Client: The target is a DUF218 domain-containing protein from Nocardia.

Target sequence: MRTKGVGAVAGWAIALGAAIVSGSEWMHRSATRRYLGAQPDSGHGTHALVVLGFPARADGSTHPLQRWRCRIAARSMTPGALVIFSGAAVVGPWVEAEVMARYAREHLGIPAESIRTETEAENTWQNIEFTIPLIEHADRVTIVSSPMHAARARRYLHLQRPDLAARLIPADDYRPFEAWWLKTPTAAHELAAIARRRAGRIVVRVLGELDLQRADPRLS

Starting minibinder: RRRRFPDDDDDDDELFEELLELVEGADPADRRRIYREIAREEALNDRLETIFQAFFTGDIESLALALR

This is the structural model for those sequences.
Amino acid sequence: MRTKGVGAVAGWAIALGAAIVSGSEWMHRSATRRYLGAQPDSGHGTHALVVLGFPARADGSTHPLQRWRCRIAARSMTPGALVIFSGAAVVGPWVEAEVMARYAREHLGIPAESIRTETEAENTWQNIEFTIPLIEHADRVTIVSSPMHAARARRYLHLQRPDLAARLIPADDYRPFEAWWLKTPTAAHELAAIARRRAGRIVVRVLGELDLQRADPRLS
Amino acid sequence: RRRRFPDDDDDDDELFEELLELVEGADPADRRRIYREIAREEALNDRLETIFQAFFTGDIESLALALR
């Protein structure tokens, strides 16, 4: 019987696991500064943070990803900042924004007077769309989530309001190996989303919709 | 041609920059149609992220809710 063959298979599995975690860490670190405003953070003026929601557990307790996002918000805020938690009850009955805001207030010491909630958004596009009225007068805007998700959301602000996207500054969102077990599935999901966008050729579909609008005069 | 995000050089950035150009050139009706298509794609992405996280964290009750 060859016991050394079992040791070699275990060695390859450990090496593969380390490569996957390291690649995930690199992808998240790389995302931290993508799609920011063109100018460096001025360091002054009013500051607004938008914290993207995630579903609570079925029993109403916080999900580890909600807690991670709340920790990023707490360490990214400046004195006097407005912190906006955004998200409806999408999966189950618990309003994401309210669950996360309570956690931030009770466990992380974010003052109640600094907190607002936006409770109607059902996806990341709407998280940005519905919080625009709350952030449009802020001098500096931070979007808070996991680094790769926050980068995706910053793209949506560029599409919806490029004048506000010019005010985007980074969150303190990447820490080595922080929540690494949440980062790994997020990296896998983001790679799959990139592949779907490339295969689906989203620009071609958008152009097709515009052509249909022009061919139907009732829509113009 | 000047890249709007010169520190990023992958293919997904080029698709995003094309979408930005389409939005910048669109009248309000066309912009609403573009936004609707982008929002539909990203709603799917958000649902899949929820399923992935519930699966990999072993949260069987949340996974069951997300799959309904």

Consultant: Every structure and binding change here is computed, not measured.

Client: The first candidate carries A29→V, D30→E and R33→K. Binder A29 grazes target Q213, D30 meets target L210 and R214, and R33 bonds to target E209 and Q213. Is it predicted to bind more strongly or more weakly?

Consultant: Neither, so the starting design remains the running best. E30 and K33 lose the salt bridges to target R214 and E209, which suggests those pairings matter little.

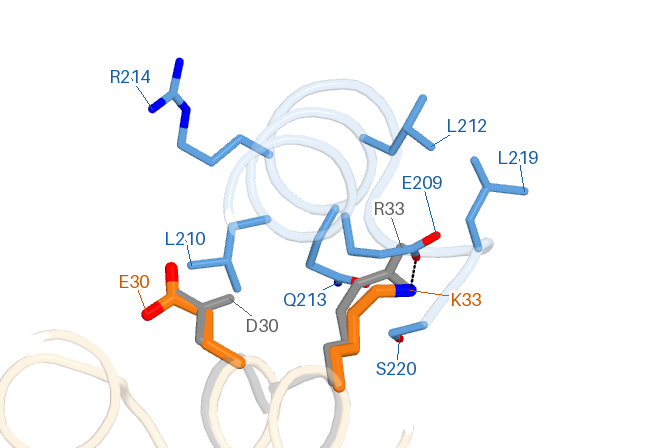
R33→K and D30→E near target E209, Q213 and R214, with old side chains gray, new ones orange and target residues blue. These views use one predicted model apiece and draw its polar contacts as dashes; only those that persist from model to model count as bonds in the text.

Client: Binder F16 lies against target Y35, R155, H158 and L159, L48 brushes target H189 and R196, and L65 touches target A58. With F16→M, L48→I and L65→V, should we expect improvement?

Consultant: No, expect a decline. M16 keeps only target R155 and L159, I48 meets target R196, and V65 moves to target V91. A broad ring may cover the first patch better than methionine, though the substitutions can't be separated.

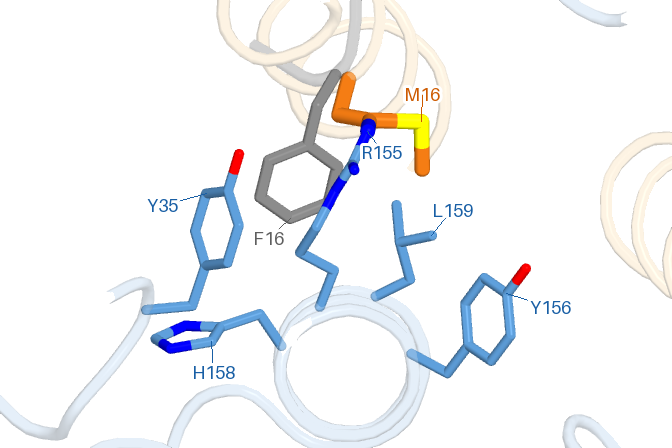
F16→M beside target Y35, R155, H158 and L159.

Client: Do D10→T, L19→D, A29→V and A66→L reduce predicted binding? Binder D10 pairs with target R34, L19 touches target V203, and A29 and A66 skim target Q213 and V91 respectively.

Consultant: No, it holds, and the running best stays. T10 and V29 make no lasting contact, L66 rests on target V91, and D19 pairs with target R201. New salt bridges may offset those lost at target R34.

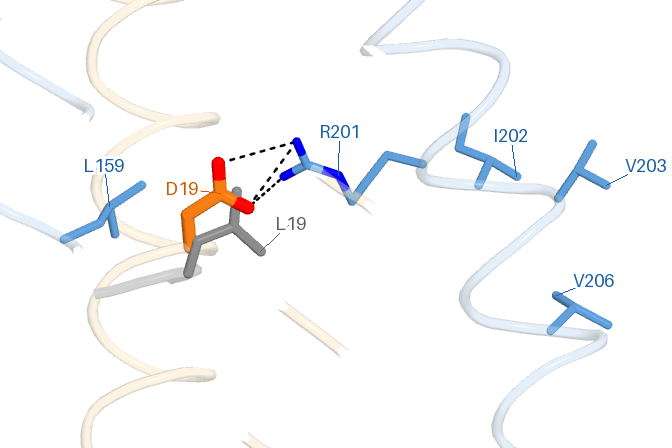
L19→D near target L159, R201 and V203.

Client: Take E18→L, I34→V, E41→D and E49→Q. Binder E18 grazes target V203, I34 covers target V206 and L210, E41 meets target I202 and R205, and E49 meets target R69 and H189. Is predicted binding lower or higher?

Consultant: Far lower. The binder can't be placed reliably, so there are no new contacts to explain the loss or single out a substitution.

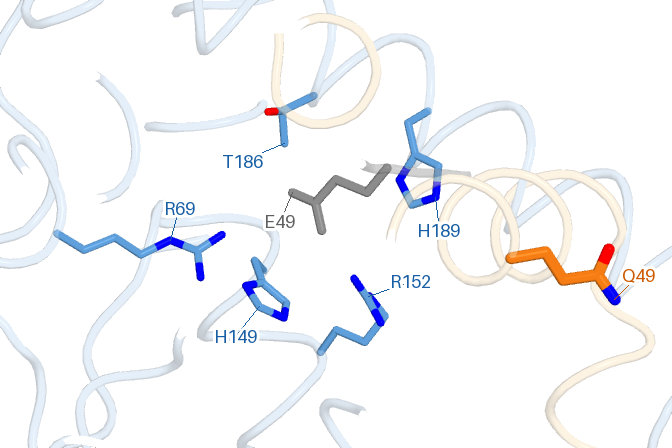
E49→Q, overlaid on the earlier pose, near target R69, R152 and H189.

Client: Binder I38 touches target W125, and S62 skims target A56 to A58. Binder Q53 sits among target F54, L65 and P185, hydrogen bonding to target L182 and T186. Would you expect I38→V, Q53→I and S62→Q to destabilise the complex?

Consultant: No, it is predicted to be stabilised, and this becomes the running best. V38 retains target W125, I53 nestles among target F54, L65, P185 and T186, and Q62 bonds to the backbone of target P55 and A56. Filling a largely nonpolar pocket with isoleucine plausibly helps, as may the backbone bonds.

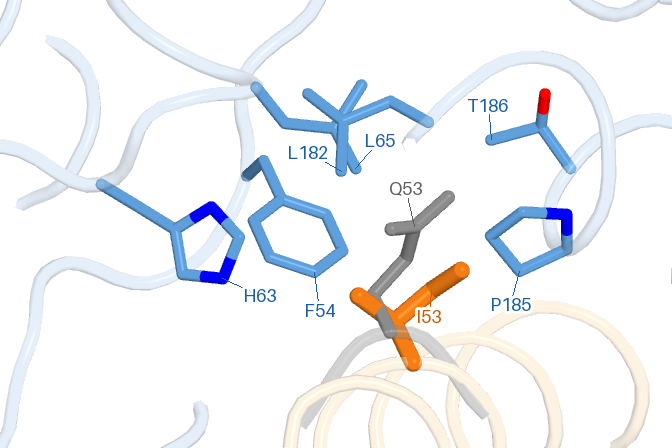
Q53→I among target F54, L65, P185 and T186.

Client: Binder D9 has no regular partner, L15 touches target R197, I202 and V203, and Y35 lies on target W125 and L159, bonding to the latter's backbone. Do D9→V, L15→A and Y35→F give a stronger or weaker predicted binder than the running best?

Consultant: An equivalent one, so they aren't kept. V9 stays free, A15 only grazes target V203, and F35 contacts target W125, L159 and Q160. The ring seems sufficient without its hydroxyl.

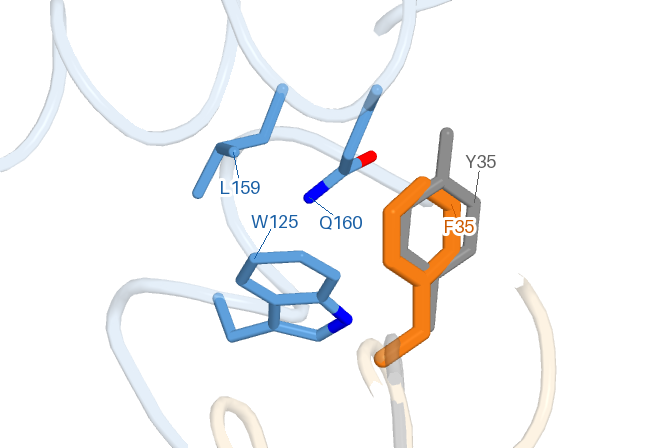
Y35→F beside target W125, L159 and Q160.

Client: Should we expect improvement from F16→V, Q62→M, L65→I and A66→I? Binder F16 covers its patch around target H158, Q62 makes its backbone bonds, L65 touches target A58 and G92, and A66 touches target V91.

Consultant: No, a decline is predicted. V16 reaches only target Y35 and R155, M62 leans on target P55 without bonding, and I65 and I66 meet target V91. Losing the ring or the backbone bonds could each contribute.

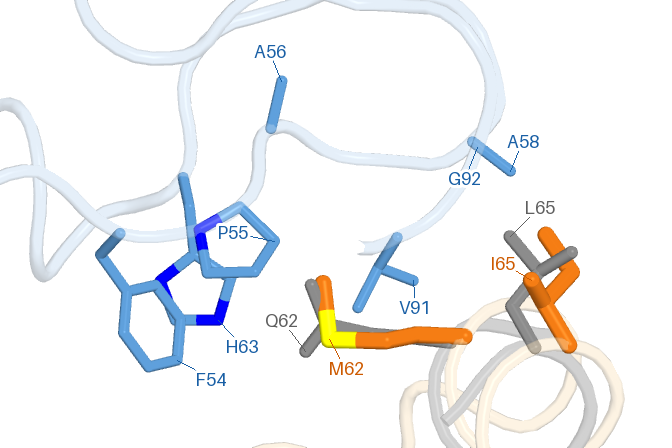
Q62→M and L65→I near target P55, A56, A58 and V91.

Client: Binder L19 touches target V203, while V38 and A39 sit against target W125. Do L19→Y, V38→L and A39→M reduce predicted binding?

Consultant: Yes, they reduce it. The binder shifts, Y19 and L38 lose steady contact, and M39 meets target N123, W125 and Q126. There may be too little room beside the tryptophan for larger side chains.

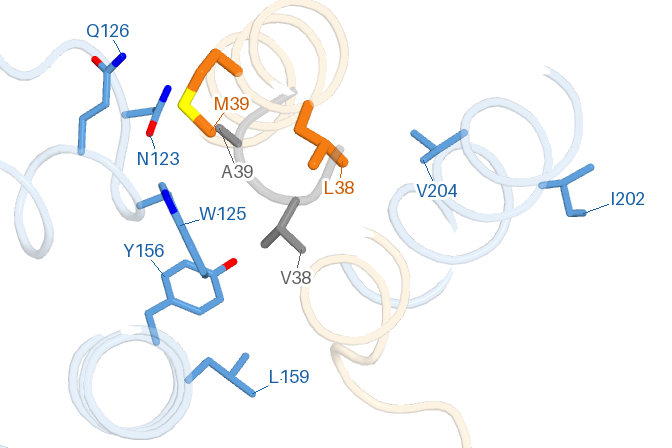
A39→M and V38→L near target N123, W125 and Q126.

Client: Is predicted binding lower or higher after R33→Q, I53→N and D59→H? Binder R33 contacts target L210 and Q213, I53 fills its pocket, and D59 pairs with target R57.

Consultant: Lower. Q33 lies on target E209 and L210, H59 loses the salt bridge, and N53 keeps target F54 and L65 but not P185 or T186. This fits a nonpolar preference at binder position 53, without isolating it.

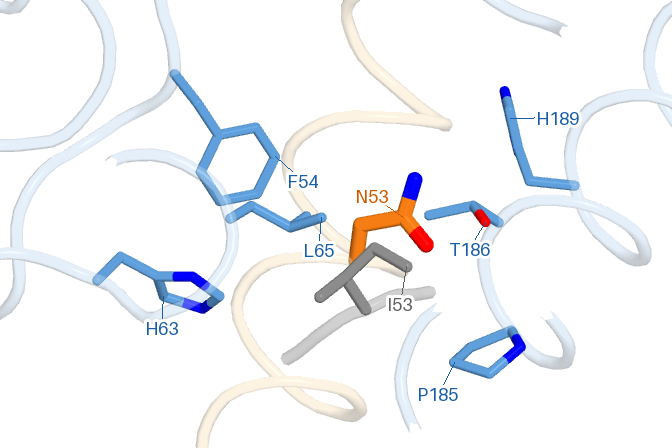
I53→N near target F54, L65, P185 and T186.

Client: Would you expect D7→H, E37→I, F52→T and L65→R to destabilise the complex? Binder D7 is free, E37 touches target V206 and the like-charged E209, F52 covers target P185 and A188, and L65 touches target A58 and G92.

Consultant: No, predicted stability stays the same, as does the running best. H7 remains free, I37 skims target V206, T52 meets target P185 and H189, and R65 retains target A58. Binder position 52 apparently doesn't need a ring.

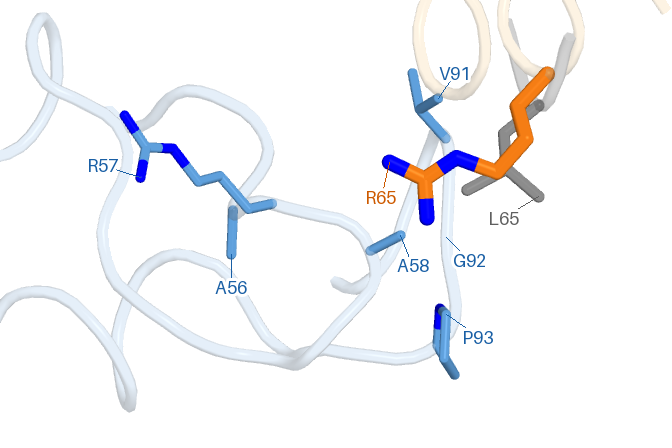
L65→R near target A58, V91 and G92.

Client: Consider D8→Q, V23→W, E42→Y and D46→H. Binder D8 pairs with target R34, and V23 grazes target L159. Binder E42 and D46 both pair with target R152, and hydrogen bond to target Y156 and T124 respectively. Is the predicted binder stronger or weaker?

Consultant: Much weaker. Q8 touches target R34 and Y35, and W23 finds no partner. Y42 lies on target Y156 and R197, while H46 turns toward target E96 and E122. Both salt bridges to target R152 vanish along with those hydrogen bonds, so bulky rings probably disrupt this polar cluster.

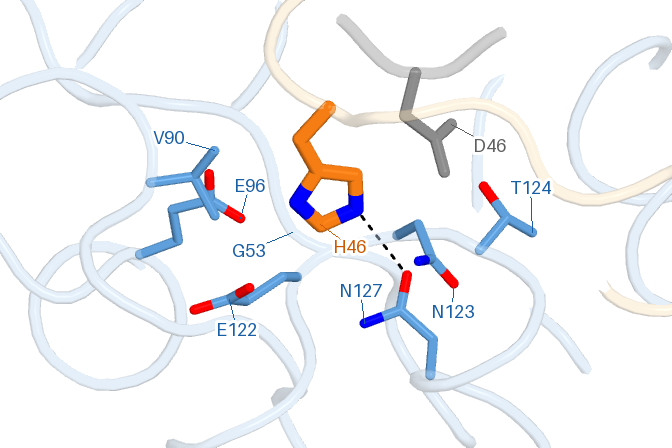
D46→H near target E96, E122, N123 and T124.

Client: Binder F5 touches target Y35 and H158, F16 covers its usual patch, L20 meets target L159, and F52 meets target P185 and A188. Should F5→L, F16→Y, L20→D and F52→L improve predicted binding?

Consultant: No, expect no meaningful change, and nothing carries forward. L5 disengages, D20 pairs with target R155, and L52 adds target H189. Y16 lies against target R155 and Y156 and bonds to target R197. Candidates with methionine or valine there declined, so an aromatic ring may be what counts.

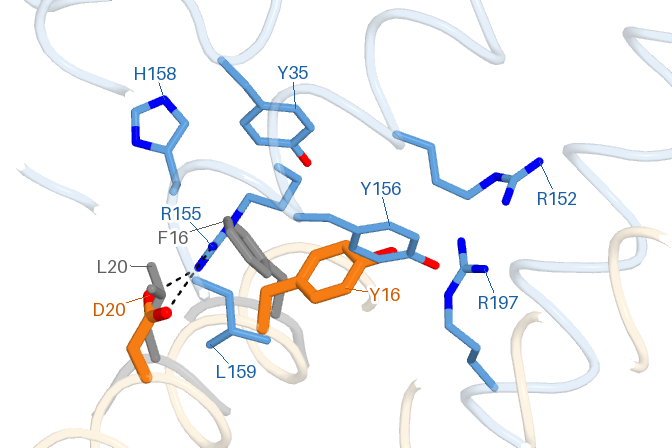
F16→Y and L20→D near target R155, Y156 and R197.

Client: Do Y35→F, D46→S, E49→Y and F52→T reduce predicted binding? Binder Y35 lies on target W125 and L159, D46 engages target N123, T124 and R152, E49 touches target F54 and H189 near the like-charged E190, and F52 covers target P185 and A188.

Consultant: No, they increase it, giving a new running best. F35 adds target Q160, T52 touches target H189, and S46 keeps the bonds to target T124 without the salt bridge. Y49 fits among target F54, L65, T186 and H189, bonding to target R69 and S146. Y35→F and F52→T appeared in neutral candidates, so I suspect the other two, particularly a ring replacing an acid near another acid.

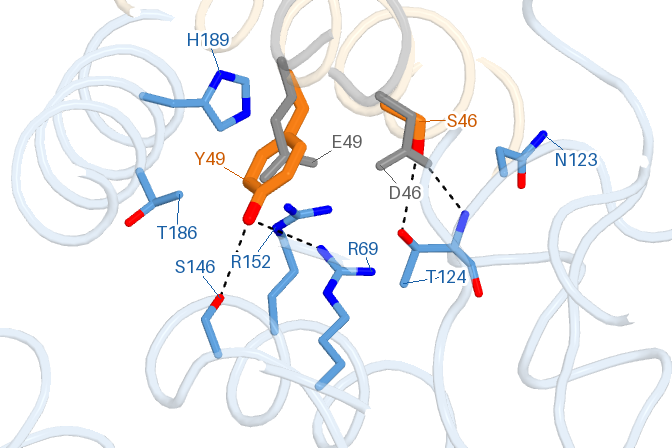
E49→Y and D46→S near target R69, T124, S146 and H189.

Client: Binder E41 pairs with target R196 and R205, L44 touches target R196, and Y49 makes the contacts just described. Is predicted binding lower or higher after E41→R, L44→E and Y49→F?

Consultant: Essentially the same, so the running best stands. R41 loses the salt bridges and E44 has no steady partner. F49 touches the same four residues without the hydrogen bonds, suggesting that the ring matters more than the hydroxyl.

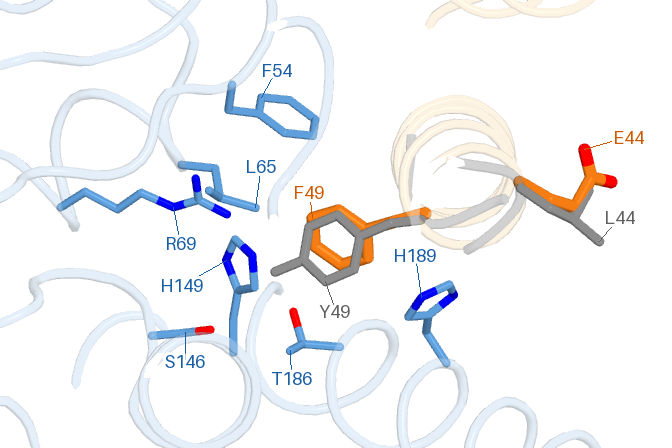
Y49→F and L44→E, with target F54, R69, S146 and H189.

Client: Would you expect L22→P, A39→L and L48→V to destabilise the complex? Those binder residues touch target L207, W125 and R196 respectively.

Consultant: Yes, severely, in the prediction. The binder moves, P22 and L39 lose contact, and V48 meets target H189. Proline may distort the first helix, and enlarging binder A39 again accompanies a shifted pose. Either could be responsible.

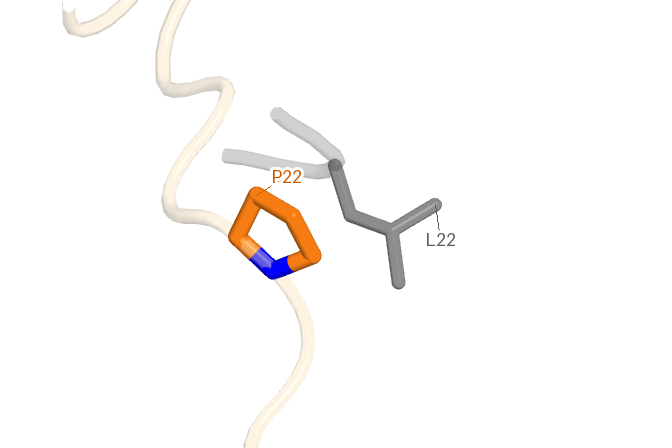
L22→P, with the old binder overlaid on the new pose and no target residue close enough to draw.

Client: Binder F5 touches target Y35 and H158, D13 bonds to target R34 and Y35, and L22 touches target L207. Do F5→L, D13→L and L22→K make a stronger or weaker predicted binder?

Consultant: Neither, and they aren't adopted. L5 and K22 disengage, while L13 only rests on target Y35. The contact with target L207 looks dispensable, so its loss alone is unlikely to explain the proline candidate.

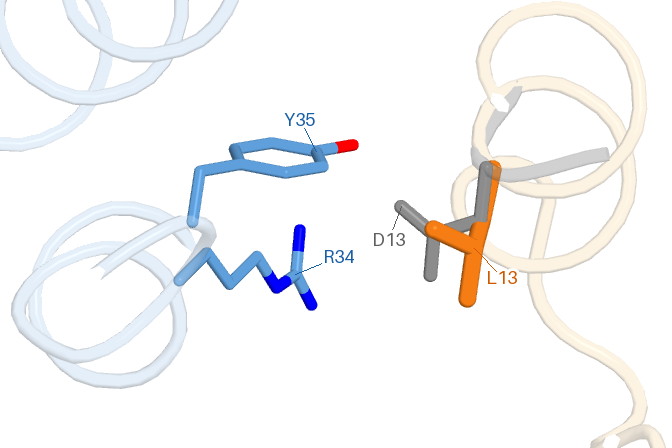
D13→L beside target R34 and Y35.

Client: Should we expect improvement from L22→Y, E37→M and E41→L? Binder L22 touches target L207, E37 meets target V206 and E209, and E41 pairs with target R196 and R205.

Consultant: No, no real change is predicted, and the running best remains. None of the new side chains holds a contact. Binder E41's salt bridges again seem optional, perhaps because water competes for exposed charges.

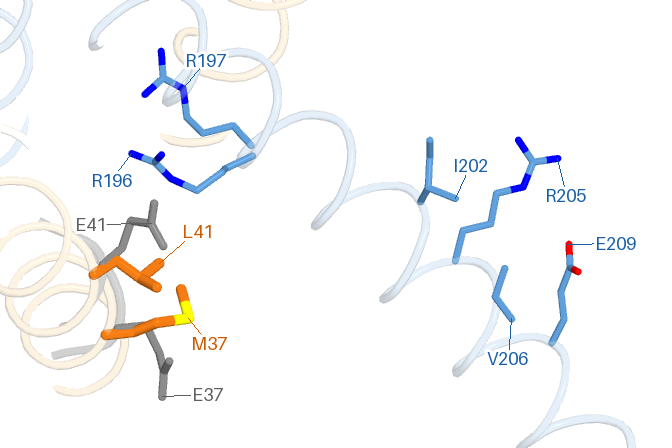
E41→L and E37→M near target R196, R205, V206 and E209.

Client: Do D7→L, L22→E and L65→Q reduce predicted binding? Binder D7 now pairs with target R34, L22 touches target L207, and L65 meets target A58 and V91.

Consultant: No, it holds, leaving the running best unchanged. L7 and E22 have no steady partners, and Q65 only brushes target A58 and V91 to P93. These positions appear to contribute little.

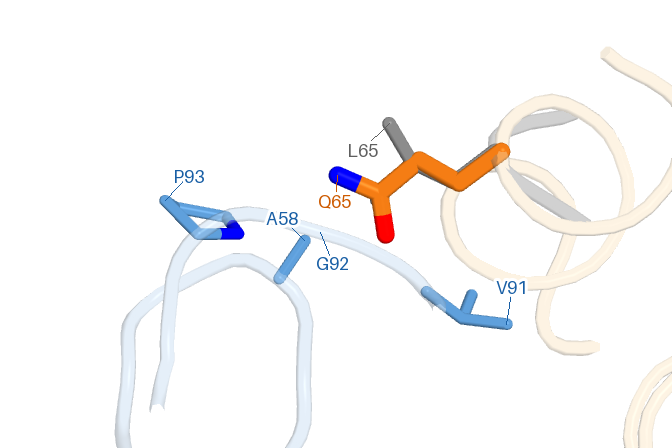
L65→Q near target A58, V91, G92 and P93.

Client: Which design comes out best overall?

Consultant: The one combining I38→V, Q53→I and S62→Q with Y35→F, D46→S, E49→Y and F52→T. It is predicted to bind better than the start, with a confidently modelled interface.

Final sequence: RRRRFPDDDDDDDELFEELLELVEGADPADRRRIFREVAREEALNSRLYTITIAFFTGDIEQLALALR

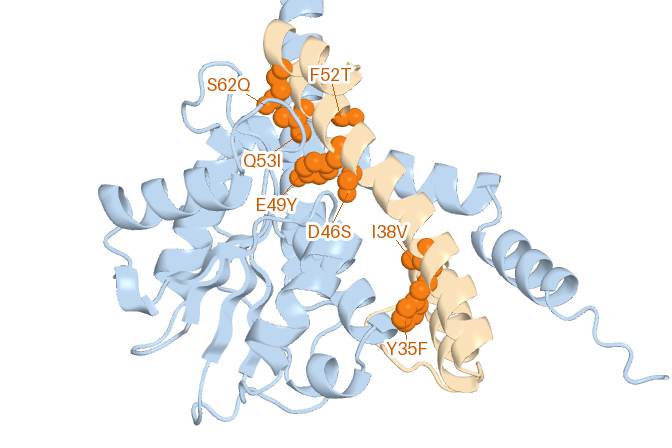
The whole final complex, with the target pale blue, the binder pale orange and side chains that differ from the start as orange spheres.

Client: What does this target want from a binder?

Consultant: The substitutions came in groups, so each preference is an inference. The predictions favor an interface carried mainly by the binder's second helix, with a ring at 49 and a nonpolar side chain at 53 against target F54, L65 and T186. They favor a small hydrogen-bonding residue at binder 46 for target T124, and keeping glutamate at binder 42 for target R152 and Y156. Around target W125, they favor a ring at binder 35, valine at 38 and alanine at 39. An aromatic at binder 16 suits the patch around target R155, and glutamine at binder 62 reaches the backbone of target P55 and A56.

Binder positions 5, 7, 37 and 52 look tolerant, and many outlying salt bridges seem expendable. The predictions argue against extra bulk at binder 39, rings at 42 and 46 together, asparagine at 53, losing the ring at 16, and proline within the first helix.